Q: The starting design is an 80-residue minibinder against a bacterial acetyltransferase of the CysE/LacA/LpxA/NodL family. How does it sit?

Target: MRKVMSYRGLNPEIHESVFLADGCRVIGDVKIGEHSSVWFNTVIRGDVCPITIGEKTSVQDNSTLHVTHDTGPLKIGSNVTIGHAATLHACTVEDNVLIGMSATLLDHCVVEPWSIVAAGSLVKQGFRVPTGMLVAGVPAKVIRPITDDERKNIAESPENYVRYVAHYREGGYEGR

Starting binder: GVELDEEQLALLRRAAQLGYKEGLYSPEAAAYFATEGFLDSPKDDEIAVRAFRSFIDNLPSVDPELAAELKKAFDEYRAQ

Backbone model:
């Protein structure tokens, strides 16, 4: 099954360095920057609005990225870690953010830099995660500032995923 | 450096209490935005300014008049 597909003449623009794992689907008006990675069985569907993804961002296994027609593009910055089985819908995630596994981000929410959305959390429509904060819960609320260790982990995770891609490629799996 | 005046500090405390009571902020997060934790940042620190603006912007869903007062007070604080 094809990993990359057009939608009504809209073709994904994926930098040549990007890792595309088996079972992933990237459809339509999607831009993905240098050294980003899309992991196994993840769906990125930019059909009824655009999706943009910056550099060194990992979209981990079984995640769903989608949009709302006309008014709801999905904008994801650089150095973002999107954990396994996350659902991001028509929202904005800025640079240097960690989205915990199984988190759900709803339309028009904004996650500002150096923030953590805890695993399993639901960020309600229109909610703003302030820069430097940890949010958690269903619905998510602002818990506390991130710690120095958490900030370090946010910065390191993008580099780790670039390295993991290199390990896959050294083992003969190019991920294209 | 210039400090926030007593009226501006009272506005911050009211906003933090509202955010906590409405379930938007934990007690620790509310205290952070209501106390010197935020104010230890330089006034021209764009990250801190951004976080404060988002703290305010989450409030209009429950009290738009208070949010407007806070934005005005914060802009005056920055202009000092």

A: A binder loop, L24 to S26, forms backbone hydrogen bonds with target V142. In helix 2, E28 rests against target R144, A29 against V142, Y32 against M133 and P145, and F33 against P130 and M133. In helix 4, I47 and A51 meet target T131, R50 forms salt bridges with E94 and E112, S54 hydrogen-bonds to E112 and R128, and N58 lies against F127 and R128. All structures and binding changes here are computed rather than measured.

Q: Is the E28D+Y32F design predicted to be the better binder?

A: No, it is predicted to be far worse. Aspartate shortens the side chain reaching target R144, and phenylalanine removes the hydroxyl from the ring on M133 and P145. No reliable bound structure emerges, and either mutation could be responsible.

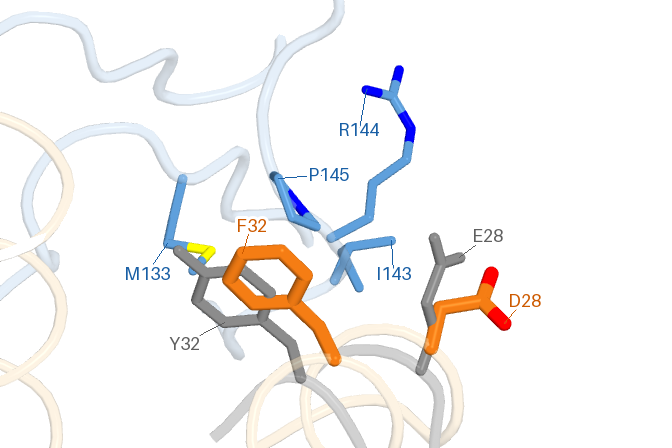
E28D+Y32F near target M133, I143, R144 and P145, with old side chains gray, new ones orange and target residues blue. Each close-up shows one of several predicted models, with close polar atoms joined by dashes; some don't hold up in repeat predictions, and the text doesn't count them.

Q: True or false: G23F+D57G would cost some binding.

A: True, a large loss is predicted. Loop residue G23 only grazes target K141, as D57 does R128, and the mutant's placement is uncertain. Losing a flexible loop glycine or putting one into helix 4 may disturb the binder's shape.

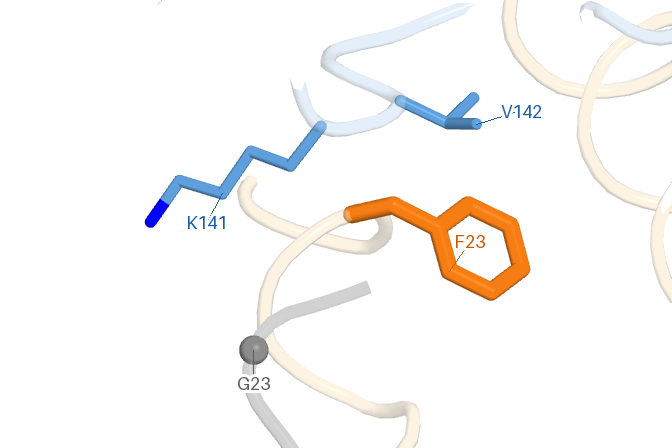
G23F overlaid on the earlier design's pose, near target K141 and V142.

Q: How does A29T+D57N rate as a modification?

A: Very harmful, most likely, with no dependable docking predicted. Threonine's branched, polar side chain may fit poorly where A29 meets target V142, while asparagine removes a negative charge near R128.

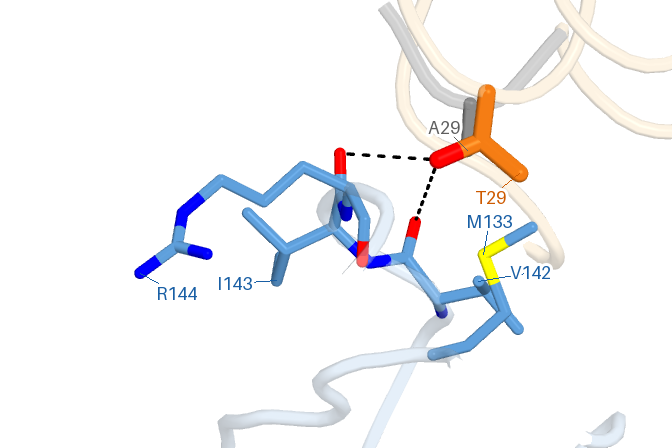
A29T near target M133, V142, I143 and R144.

Q: If built, would R50K+F55Y beat the baseline, our best design so far?

A: Probably not; it is predicted to fall short. Lysine may not reproduce arginine's bridges to both target E94 and E112, and tyrosine adds a hydroxyl to a ring that just brushes P130. The new contacts are too uncertain to confirm either explanation.

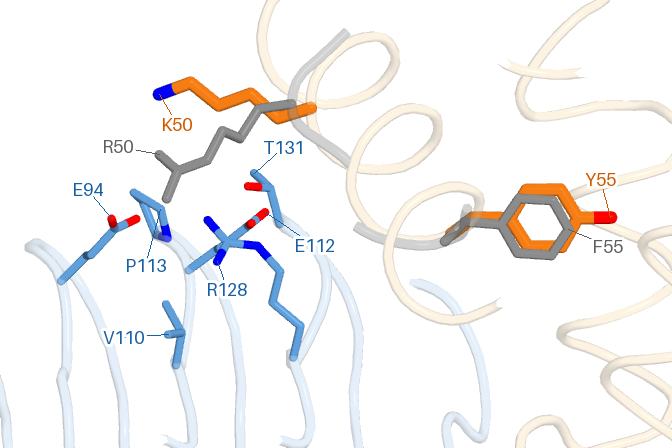
R50K+F55Y near target E94, E112, R128 and T131.

Q: Is S54A+D57E enhancing, neutral or detrimental for affinity?

A: Detrimental, in the model. E57 gains a salt bridge with target R128, but A54 keeps only the P130 contact, giving up serine's hydrogen bonds to E112 and R128. Those bonds may be worth more than the new bridge.

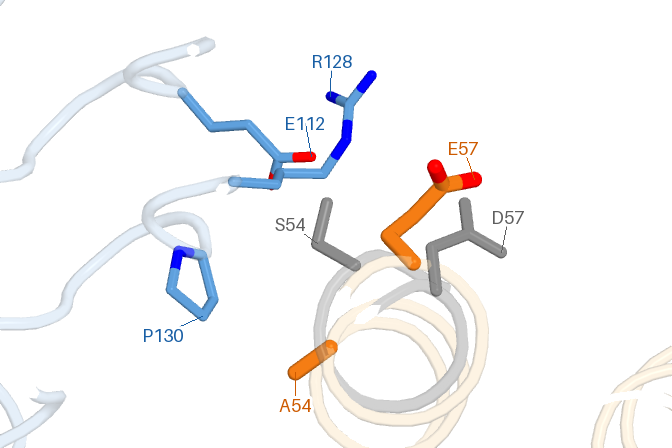
S54A+D57E near target E112, R128 and P130.

Q: If we make I47G+F55M, do we lose affinity?

A: Yes, predicted affinity falls sharply, and the binder finds no convincing position. Glycine removes the side chain resting on target T131 and may loosen helix 4, while methionine replaces a ring near P130 that could support the binder's fold.

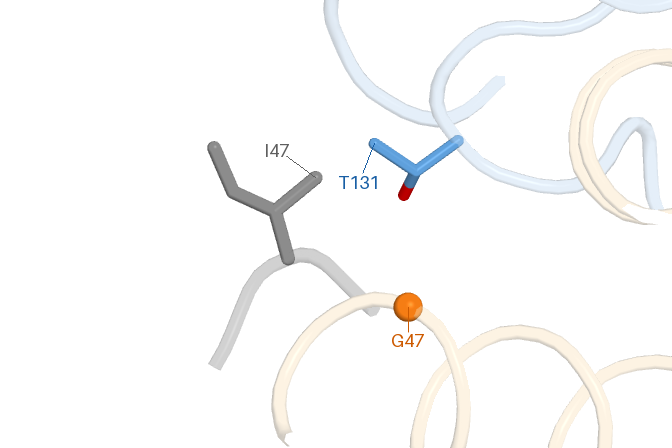
I47G overlaid on the earlier design's pose, near target T131.

Q: Is P27E+I47E predicted to bind better?

A: Yes, predicted better, and it becomes the baseline. E47 keeps the contact with target T131 and adds a salt bridge to R151, a plausible source of the gain, since position 27 has no lasting contact before or after. Nearby, binder R50 picks up target P113, while S54 stops packing against R128.

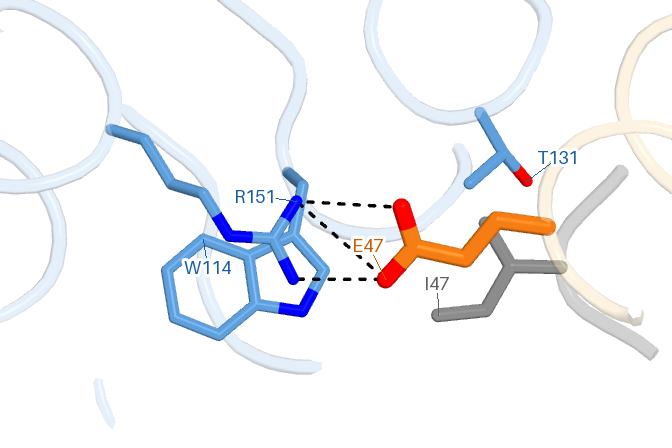
I47E near target W114, T131 and R151.

Q: True or false: adding P42L+A51S would weaken binding.

A: False; modelled binding improves, and both mutations carry forward. Serine stays against target T131, as alanine does, and adds a hydrogen bond to its backbone. A small polar group seems to suit this spot, though P42L, off the interface in helix 3, may contribute.

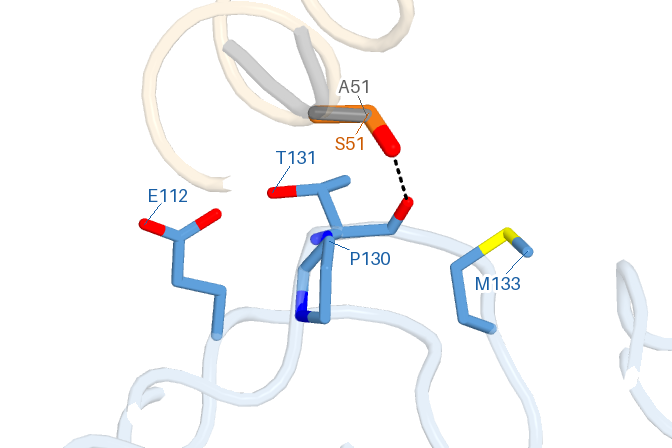
A51S near target E112, P130, T131 and M133.

Q: How would you rate L24Q+E36Q?

A: Very harmful, by prediction. Like leucine, Q24 touches target F127 and keeps the backbone bond to V142, but a polar amide may be a poorer partner for that aromatic ring. Binder A29 also loses a contact with target I143. Position 36, in helix 3, has no steady contact either way.

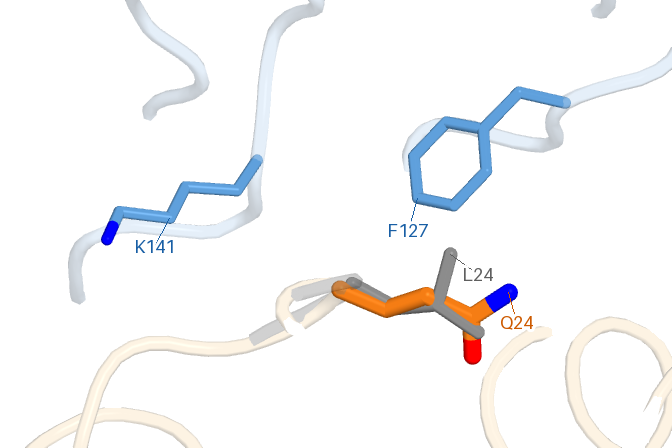
L24Q near target F127 and K141.

Q: Would G19A+G37E beat the baseline if built?

A: Most likely yes, according to the model, and it becomes the new baseline. Neither position engages the target steadily before or after, so contacts don't explain the gain. Replacing glycines may stabilize helices 1 and 3.

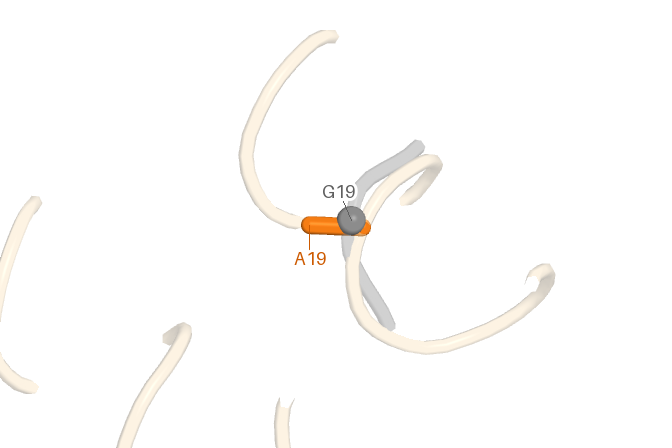
G19A, with no target residue close enough to draw.

Q: How would you classify the effect of L24Q+K72R on affinity?

A: Strongly detrimental, as computed. Position 24 again retains its contacts with target F127 and V142, and position 72, in helix 5, stays off the interface. A loss with a different partner mutation points toward L24Q, without isolating it.

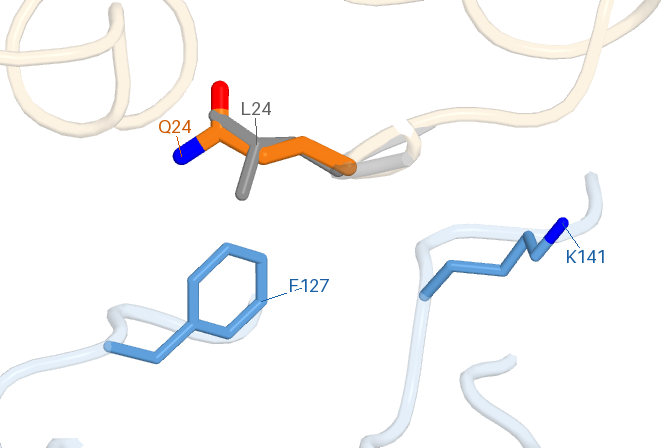
L24Q beside target F127 and K141.

Q: If we make L24Q+E36Q on the current baseline, do we lose affinity?

A: Yes, it is expected to fall, though less steeply than with this pair earlier. Contacts at both positions are unchanged, consistent with the idea that the side chain touching target F127 does best when hydrophobic.

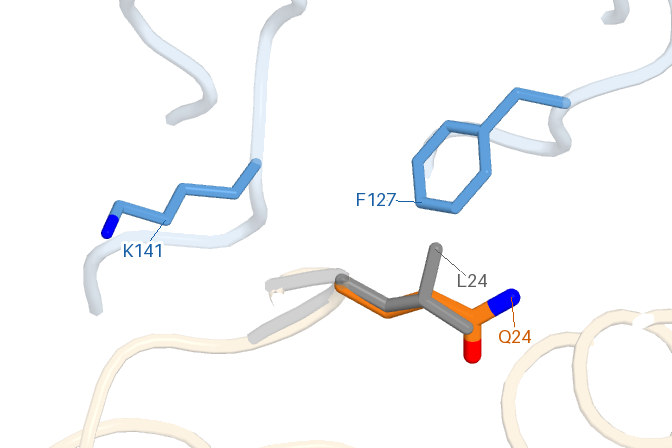
L24Q shown with target F127 and K141.

Q: Is A29V+R50K predicted to be the better binder?

A: No, predicted worse. A29 nestles against target V142 and I143, whereas valine meets M133, V142 and R144. Binder Y32 loses target M133 and P145, and S26 loses a hydrogen bond to V142, suggesting that the extra bulk displaces its neighbors. K50 adds contacts with target P113 and T131 and keeps the E94 salt bridge, but loses the one to E112.

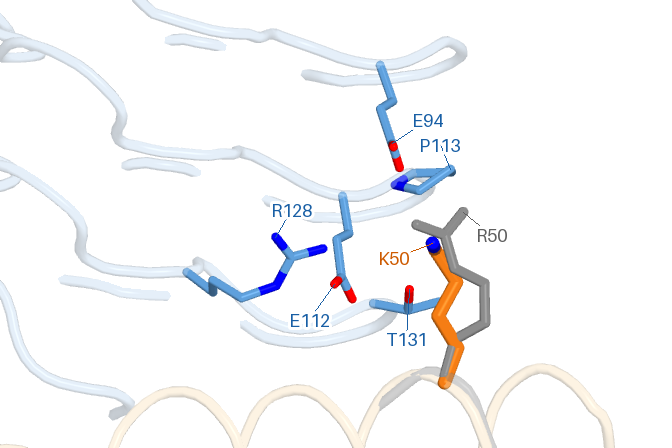
R50K near target E94, E112, P113, R128 and T131.

Q: True or false: S54Y+N58D would cost binding.

A: True, the computed loss is large, leaving no trustworthy bound arrangement. Tyrosine may be too big where serine bonds to target E112 and R128. Aspartate lacks the amide donor that N58 may use to bond with the backbone of R128.

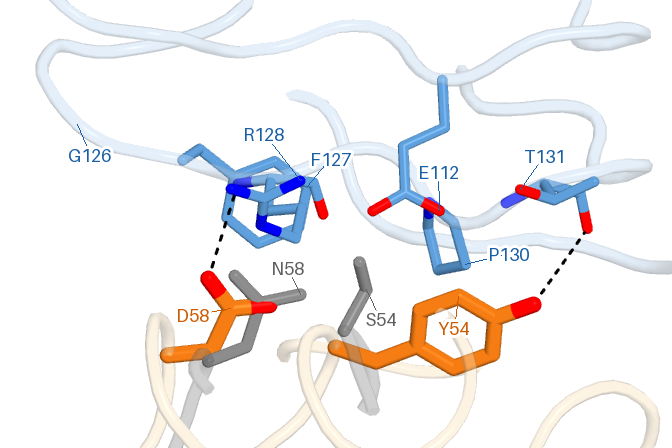
S54Y+N58D near target E112, F127, R128 and P130.

Q: How does S26I+E47M rate?

A: Very harmful, most likely, as the model cannot settle on a complex. Isoleucine lacks the hydroxyl that S26 offers to the backbone of target V142 and I143, and methionine cannot form E47's salt bridge with R151. Either loss could matter.

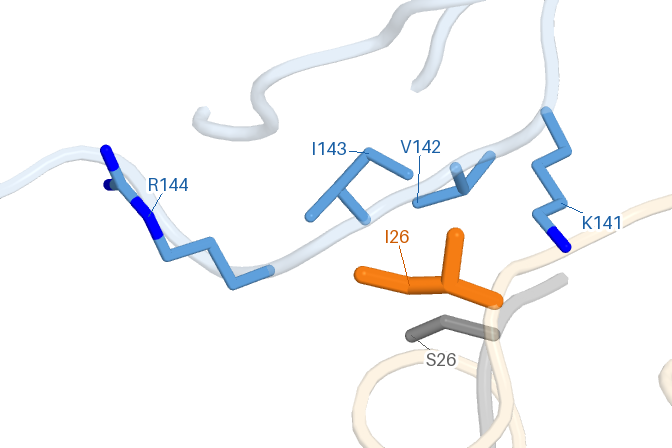
S26I overlaid on the earlier design's pose, near target K141 through R144.

Q: Assuming A29G+N58S were built, would it beat the baseline?

A: Probably not; it is predicted to fall far short. G29 gains a backbone hydrogen bond with target I143 but gives up alanine's packing against V142 and I143. The shorter S58 loses hold of target F127 and R128, and binder S54 loses its bond to R128. Both sites seem to need more side chain.

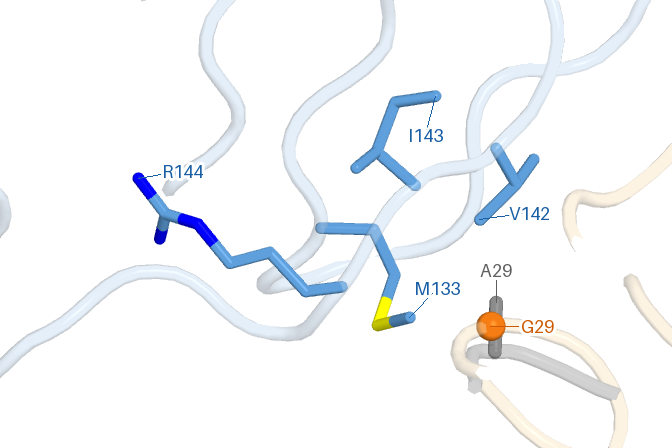
A29G near target M133, V142, I143 and R144.

Q: Which design is best overall?

A: The one carrying G19A+P27E+G37E+P42L+I47E+A51S. It is predicted to bind far better than the start, with a confidently modelled interface.

Final binder: GVELDEEQLALLRRAAQLAYKEGLYSEEAAAYFATEEFLDSLKDDEEAVRSFRSFIDNLPSVDPELAAELKKAFDEYRAQ

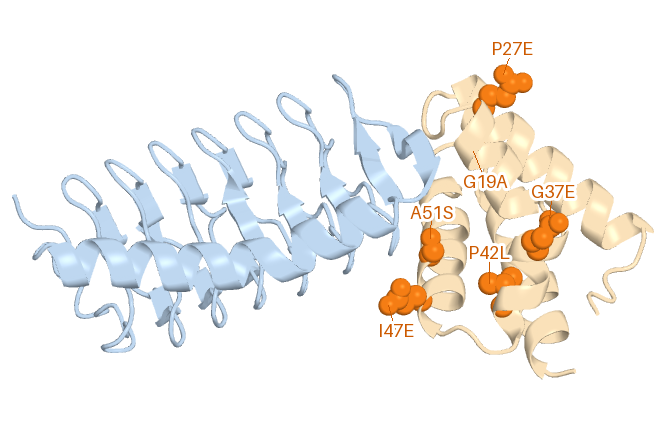
The whole final complex, with the target pale blue, the binder pale orange and side chains that differ from the start as orange spheres.

Q: What does this target want from a binder?

A: The predictions favor a loop paired with the backbone of target V142, with hydrophobic L24 against F127 and a small hydrogen-bonding side chain at binder position 26. In helix 2, they favor alanine at 29, alongside aromatic Y32 and F33 covering target M133.

Along helix 4 they favor polar partners: E47 for target R151, R50 for E94 and E112, S51 for the T131 backbone, S54 for E112 and R128, and N58 for the R128 backbone.

They disfavor designs with glutamine at 24, branched residues at 26 or 29, lysine at 50, replacements for S54 or N58, or new glycines in helices. Because the mutations come in pairs, each single-position preference remains an inference.